# Minibinder mutations against a bacterial DUF2787 protein

The target is a bacterial DUF2787 domain-containing protein.

Target sequence: MTIPFHRDGVSLLVTEPLLVLLNQEAVKYNFDLEQLTRLTFSFRNPDYQPQSGGVHPVEIQLIHGLDGWLFDYVTDFSYQGLGQDTELCKELDFHFLDNEHYLQGWGPLPMADAQELFNMWQNSFLAYAQLGFFTVTVSGD

Starting binder: SREKERRIARVIRKIGEVLKAIIVAHGLIADLKRVLRELEEAGTNKRQQKGLKKMIKELQAKSVALFEKRDELLELLAEVVNQ

Folding the sequences together gives this model.
């Protein structure tokens, strides 16, 4: 099974290694891609904790467009807050369909301005994945 | 002038994105160093240790380049303001 990405609709920021990684994870499931609207990939390291830190959780959502699958968002999370009020929050949020990106503490900005940031983040994320730091789950709906 | 204002706003946005990238790079470096220290203390996963060291080195070099870009943009901003 290979996710049929919309060739002209996938952002130029997304590199081939990222598409390969998502396909490698999705193939582990027996999805009927024609019947699904969304695929959601959850990348987690079980050792990531508020007090110890570590490798941040990542969520990637794809959406089924008319001419193939597209990126909806890529979100990196971190624990935020003090003491007992620590909770997992969005830290970096790249919304491809909304053409916006966010860094916590900064307002929303156009995706056109995110090239350097996304490239740096993507390279680090892919390296973490290649080194085996993530437990990955994929859901379809 | 309206053109000058638009150019100033564009340069300020570019500076903001470089500052965001610096913040993210330093956060990643700190996280990678913490994970590497834990693996070194446990004496495990030597392949992961080598990979983390490479990632840290690459991000540190990227950080240097980002600070240089920031300085270039600040000089550009000063030039545009003084036109």

All structures and binding changes described here are computed predictions, not measurements.

## Glu17→Ala, Leu66→Ala

What happens when one residue on each binder helix becomes alanine?

Result: The design ranks far below its parent, the best design so far, which here is the start. Position 17 gives up a hydrogen bond to target His101, and position 66 its light contact with target Glu116 and Met120. Binder Lys62 also loses its salt bridge to that glutamate.

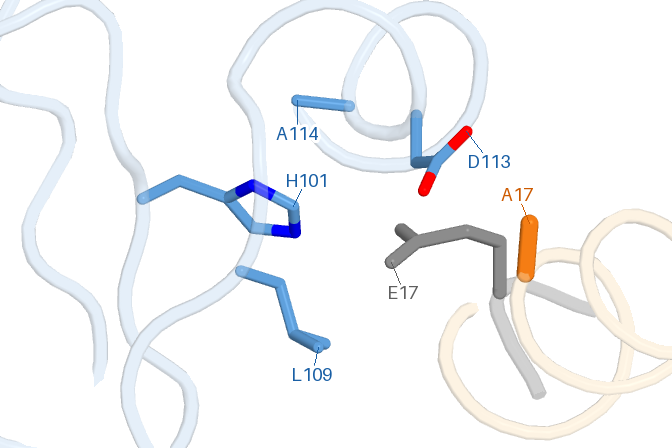
Glu17→Ala near target His101 and Asp113, with the old side chain gray, the new one orange and target residues blue. Dashes in these pictures mark polar contacts in a single prediction; some don't hold up in repeat predictions, and the text doesn't count them.

## Leu66→Lys

Can this helix 2 position take a positive charge?

Result: Predicted binding is much weaker. Leucine grazes target Glu116 and Met120, whereas lysine finds no lasting partner, and the binder adopts a different pose.

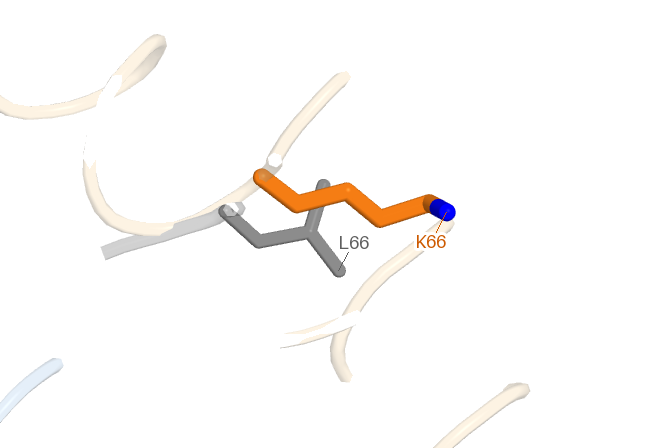
Leu66→Lys, with the old binder overlaid on the new pose.

## Leu32→Phe, Leu66→Lys

What if an aromatic ring on helix 1 accompanies that lysine?

Result: The ranking is about level with the start, which remains the parent. Phe32 keeps leucine's contact with target Tyr128 and adds Ser124, while Lys66 now forms a salt bridge with target Glu116. These gains may offset packing lost by binder Val24 and Met55.

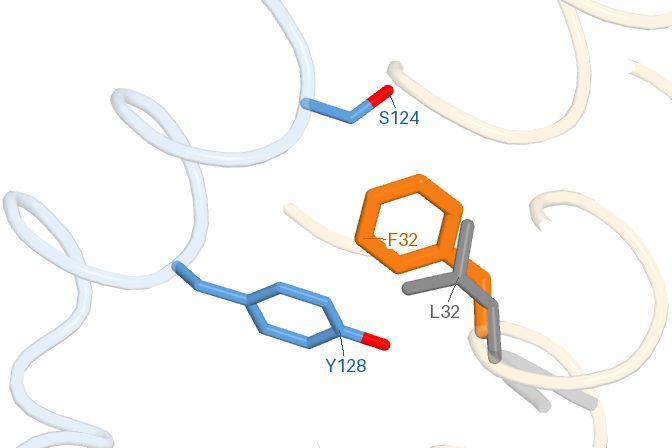
Leu32→Phe beside target Ser124 and Tyr128.

## Lys20→Leu, Leu59→Gln

How does a more hydrophobic helix 1 combine with a more polar helix 2?

Result: The design ranks lower. Lys20 hydrogen-bonds to target His101 and lies against Leu103 and Trp106, while Leu59 meets target Met120. Neither replacement holds a contact, and the pose shifts.

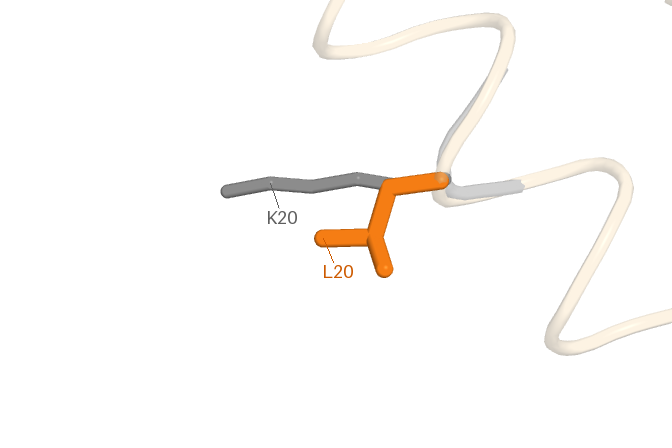
Lys20→Leu, with the old binder superimposed on the new pose.

## Asp31→His, Arg34→Glu, Lys62→Arg

What follows from replacing three charged interface residues?

Result: The predicted effect is strongly negative. His31 trades a hydrogen bond with target His56 for one with the Gly54 backbone. Glu34 lacks arginine's bond to the target Ser52 backbone, and Arg62, though still positive, loses the salt bridge to target Glu116. Any of these losses could contribute.

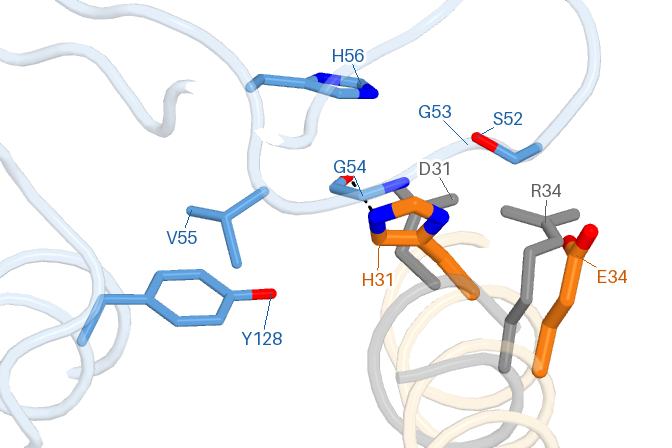
Asp31→His and Arg34→Glu along target Ser52 to His56.

## Glu17→His, Val35→Asn, Leu66→Lys

How does Lys66 fare alongside two polar replacements on helix 1?

Result: Predicted binding is essentially unchanged, and the parent stays. His17 hydrogen-bonds to target Asp113 and Glu116 instead of His101. Asn35 exchanges packing against target Phe133 for a hydrogen bond to Tyr128, and Lys66 pairs with target Glu116. Gains and losses appear to cancel.

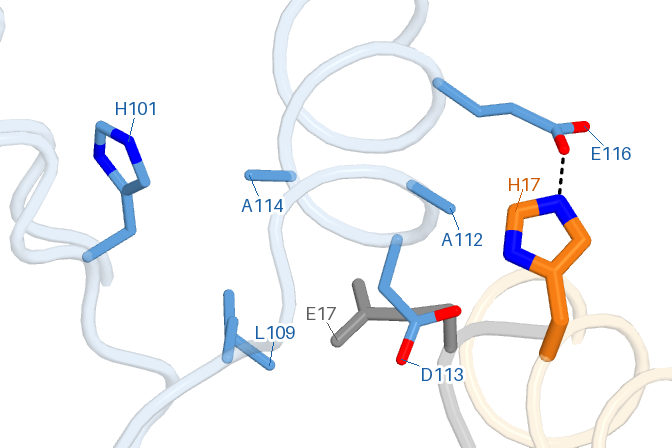
Glu17→His near target His101, Asp113 and Glu116.

## Lys20→Arg

Does it matter which basic residue occupies this helix 1 position?

Result: Arginine ranks higher, and this design becomes the parent. It keeps lysine's contacts with target His101, Leu103 and Trp106, reaches Leu109 and hydrogen-bonds to the Asp113 backbone. Its broad, flat tip plausibly suits a site offering both packing and polar partners, although binder Arg13 loses its salt bridge to target Asp113.

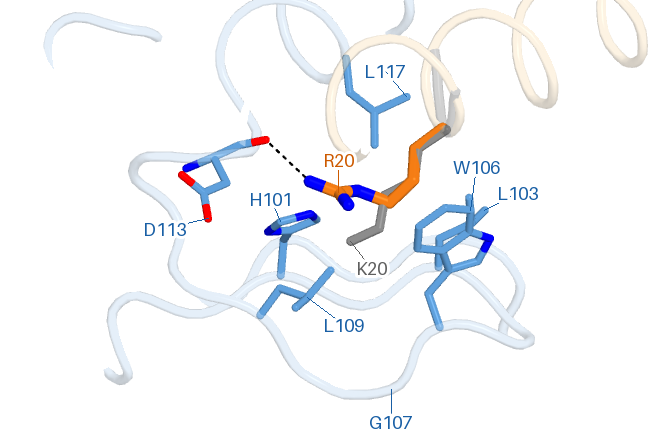
Lys20→Arg among target His101, Leu103, Trp106, Leu109 and Asp113.

## Gly16→Val, Arg20→Glu, Val35→Gln

What if that charge is reversed, with two other helix 1 mutations?

Result: This is a far poorer predicted binder. In a different pose, Glu20 leaves arginine's site and sits near target Glu91, a like charge. Gln35 loses valine's contacts with target Gly54 and Phe133, and Val16 only brushes the target.

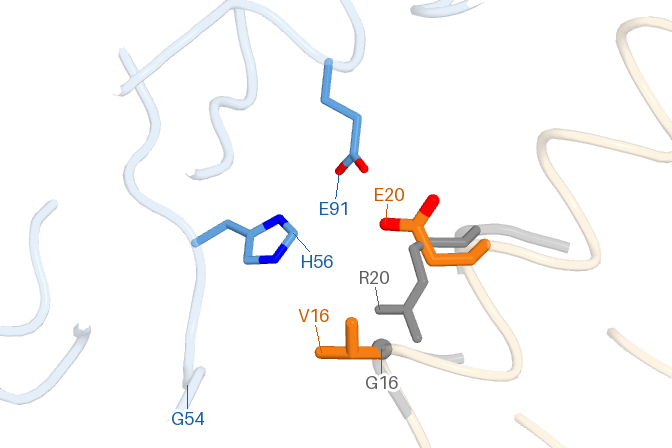
Arg20→Glu and Gly16→Val with target Gly54, His56 and Glu91, the old binder overlaid on the new pose.

## Arg34→Ala, Lys57→Glu

What does removing a positive charge from each helix do?

Result: The ranking hardly moves, so neither mutation is kept. Ala34 loses arginine's hydrogen bond and packing at the target's Ser52–Gly53 loop, suggesting these are dispensable. Position 57 does not engage the target in either form.

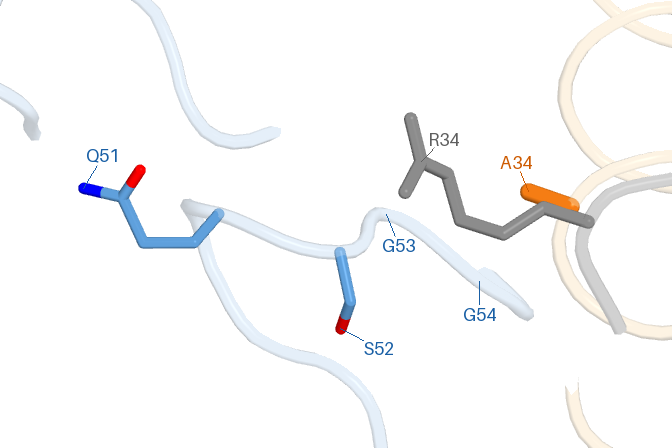
Arg34→Ala beside target Ser52 and Gly53.

## Ile23→Ser, Val24→Glu, Leu52→Phe

Can two hydrophobic helix 1 residues turn polar while helix 2 gains a ring?

Result: The combination is predicted to impair binding. In the parent, Ile23 rests on target Trp106, Val24 nestles among target Leu92, Leu103, Leu117 and Met120, and Leu52 meets target Phe133. The pose changes and these contacts go, possibly because burying glutamate in so greasy a patch is costly.

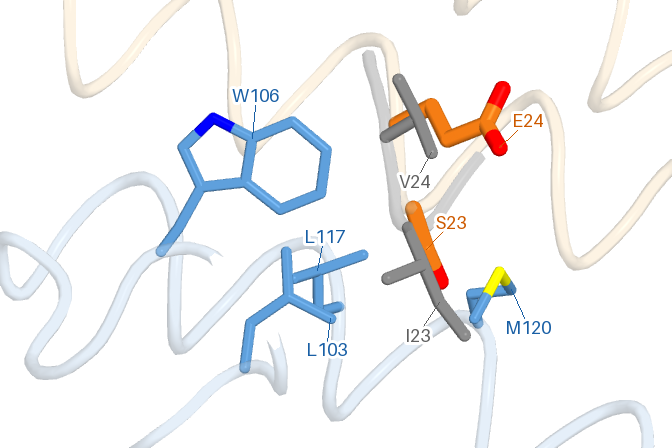
Val24→Glu and Ile23→Ser with target Leu103, Trp106, Leu117 and Met120, the old binder overlaid on the new pose.

## Ala9→Glu, Glu38→Arg

What about altering charges toward both ends of helix 1?

Result: Predicted binding is stronger, and both mutations join the parent. Arg38 hydrogen-bonds to target Ser52, which glutamate only skims, and binder Arg13 gains contact with target Asp113. Glu9 has no regular partner, but neither mutation is tested alone.

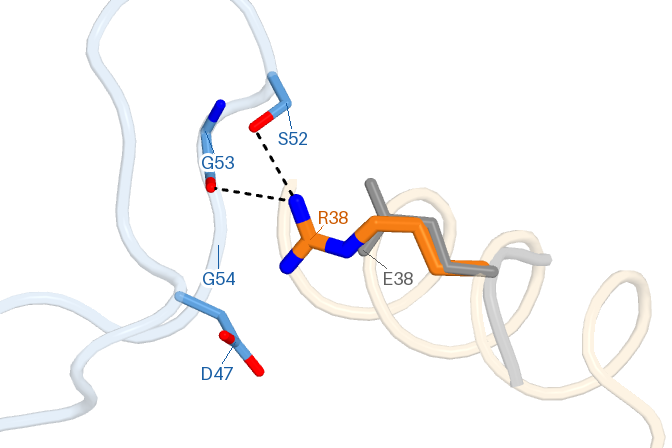
Glu38→Arg near target Asp47, Ser52 and Gly53.

## Arg20→Trp, Ala21→Tyr

How do adjacent aromatic residues on helix 1 fare?

Result: The design ranks much lower. Tyr21 lies against target Glu116, Leu117 and Met120, which alanine scarcely reaches. Trp20 retains target Leu103 and Trp106 but loses Leu109 and arginine's hydrogen bonds, and binder Glu17 loses bonds to the target backbone. Extra bulk seems not to replace those polar contacts.

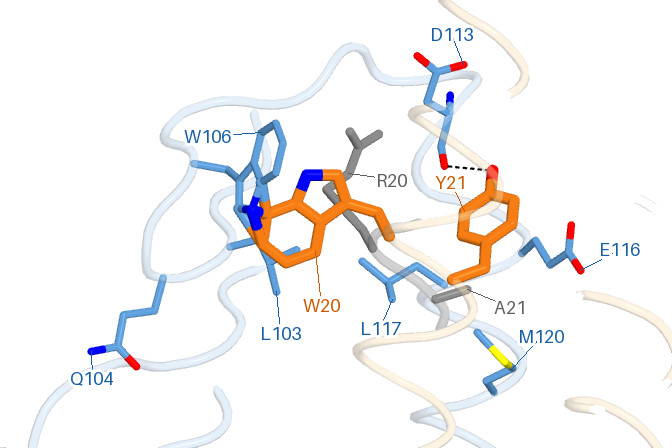
Arg20→Trp and Ala21→Tyr with target Trp106, Asp113, Leu117 and Met120.

## Ala21→Glu, Leu32→Asp, Arg34→Ala

What if helix 1 becomes more acidic?

Result: The predicted effect is positive, and all three mutations carry forward. Glu21 makes fuller contact than alanine with target Glu116 and Leu117. Asp32 stays against target Tyr128 and adds a hydrogen bond, a natural pairing of carboxylate and hydroxyl. Position 34 has little contact to lose in this parent. The credit cannot be divided among the three.

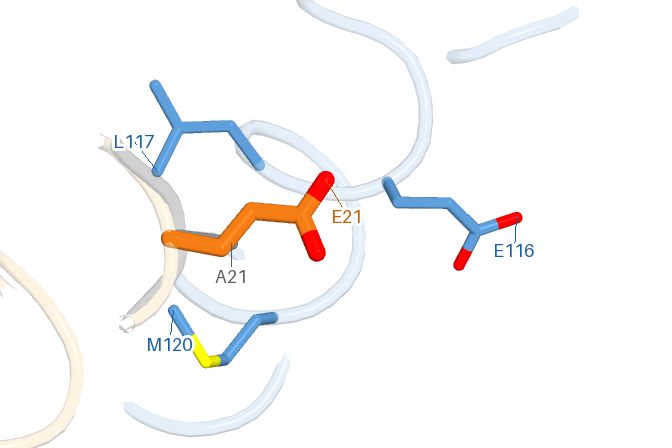
Ala21→Glu beside target Glu116, Leu117 and Met120.

## Arg38→Trp, Leu52→Phe, Leu59→Tyr

What do aromatic replacements across both helices bring?

Result: Predicted binding is far weaker. Trp38 meets target Asp47 but drops arginine's hydrogen bonds to the Ser52 and Gly53 backbone. Phe52 adds contact with target Tyr128 and Leu131, and Tyr59 bonds to target Asn123 and Ser124. The lost loop bonds, or packing lost by binder Ala25, Arg47 and Met55, may outweigh these gains.

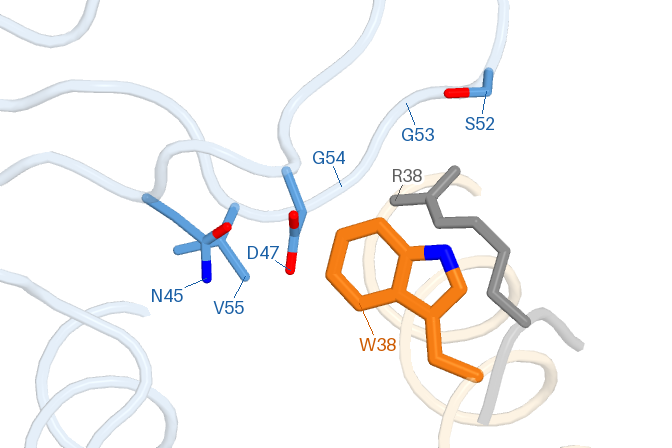
Arg38→Trp near target Asp47, Ser52 and Gly53.

## Glu17→Ala, Glu58→Asp

What does shortening a glutamate on each helix do?

Result: The design ranks level with the parent, which stays. Ala17 gives up packing against target Asp113 but also removes a like-charge pairing, and position 58 remains unengaged. Here, unlike at the start, Glu17 has no bond to target His101 to lose.

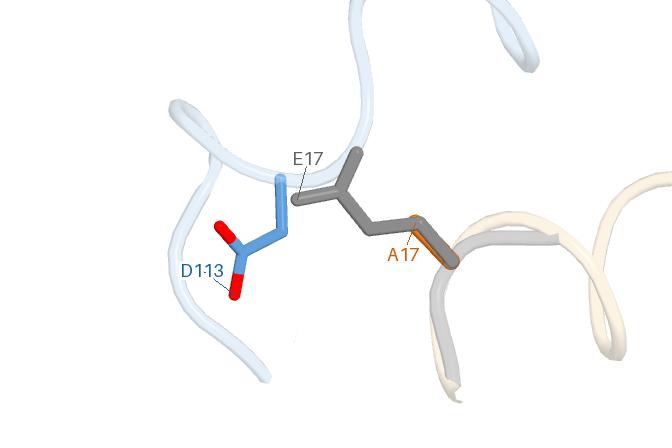
Glu17→Ala beside target Asp113.

## Leu19→Val

Does side-chain size matter at this helix 1 position?

Result: The predicted effect is neutral, and leucine stays. Both residues lean on target Trp106, so the smaller one appears sufficient.

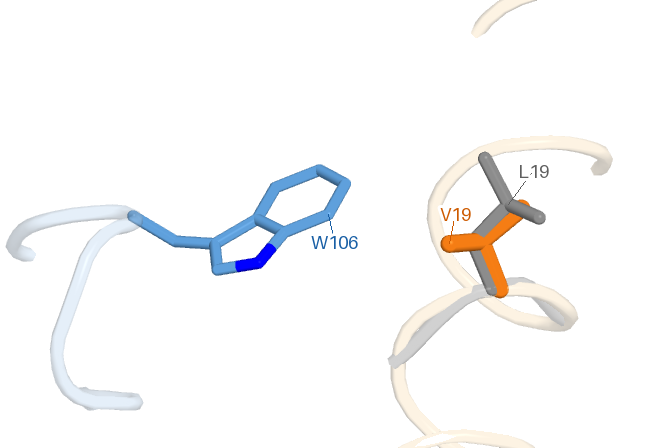
Leu19→Val beside target Trp106.

## Gln48→Lys

What if this helix 2 amide becomes a charged amine?

Result: Predicted binding is about the same, leaving the parent in place. Lysine loses the hydrogen bond to the target Leu131 backbone but lies along Leu131 and Phe133. A new bond from binder Arg38 to target Ser52 may help compensate.

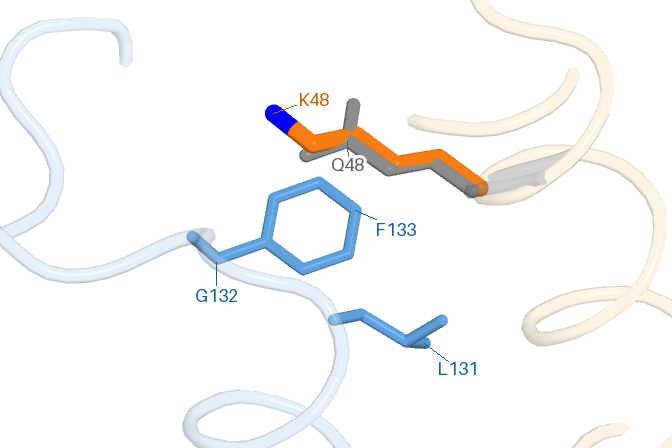
Gln48→Lys near target Leu131 and Phe133.

## Val35→Trp, Arg38→Asn, Glu58→Leu

How does resizing two loop-facing residues, with a leucine added on helix 2, play out?

Result: This is a poorer predicted binder. Trp35 keeps target Gly54 and Phe133 and adds Asp47, while position 58 still has no partner. The shorter Asn38 holds the target backbone at Ser52 but not Gly53, and binder Asp31 loses its bond to target Gly54. Reduced hydrogen bonding to this loop is a plausible cause.

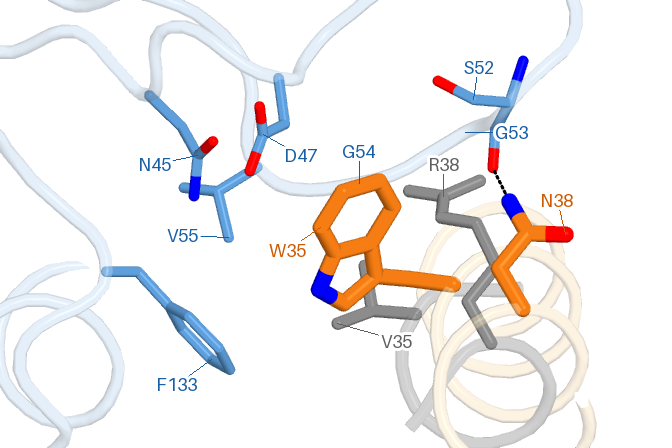
Val35→Trp and Arg38→Asn with target Asp47, Ser52, Gly54 and Phe133.

## Arg47→Phe

Can a ring stand in for this helix 2 arginine?

Result: The ranking is much the same, and the mutation is not kept. Phenylalanine preserves contact with target Leu131 without the hydrogen bond to the Gln130 backbone, suggesting that bond adds little.

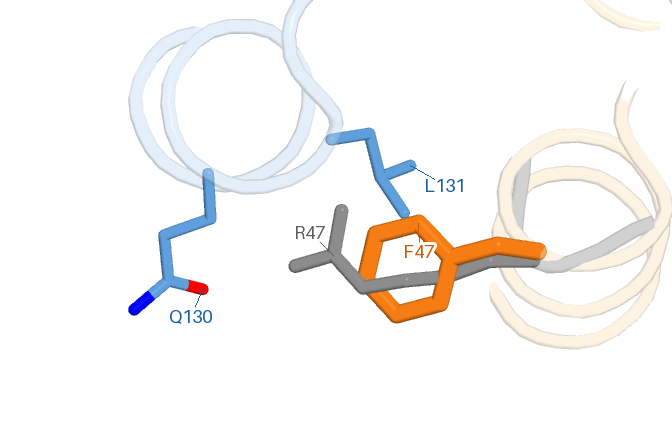
Arg47→Phe beside target Gln130 and Leu131.

## Ala9→Glu, Lys20→Arg, Ala21→Glu, Leu32→Asp, Arg34→Ala, Glu38→Arg

The design carrying these six mutations is the best overall and ranks far above the start.

Final binder: SREKERRIERVIRKIGEVLREIIVAHGLIADDKAVLRRLEEAGTNKRQQKGLKKMIKELQAKSVALFEKRDELLELLAEVVNQ

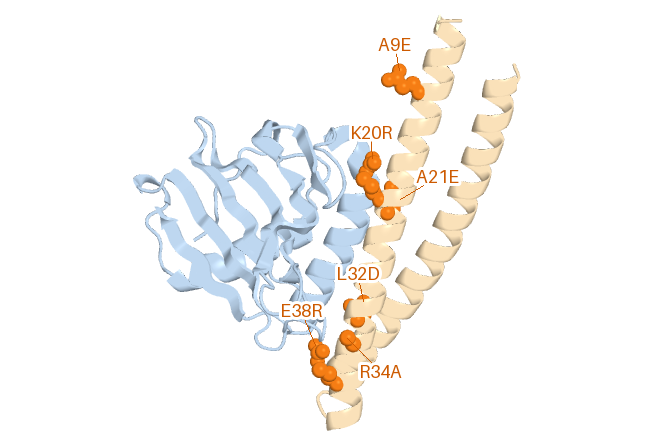
The final complex, with the target pale blue, the binder pale orange and side chains that differ from the start as orange spheres.

## What does this target want from a binder?

The predictions favor arginine at binder position 20, lying against target Leu103, Trp106 and Leu109. It is the only improvement isolated by a single mutation. They also favor keeping aliphatic residues on the target's hydrophobic surface: Ile23 and Val24 around target Leu103, Leu52 at target Phe133, and Leu59 at target Met120.

Hydrogen bonds complete the favored interface. Binder Asp31 and Arg38 hold the target's Ser52–His56 loop, and Asp32 pairs with target Tyr128. Glu21, which arrives together with Asp32, extends contact along the target helix. Binder positions 19, 47 and 48 tolerate the replacements tried, which all preserve packing, and alanine suffices at 34.

The predictions disfavor designs with leucine, glutamate or tryptophan at 20, polar residues at 23 and 24, a lone lysine mutation at 66, or added aromatic bulk combined with the loss of Arg38. Most of these warnings come from grouped mutations, so they apply most securely to those combinations.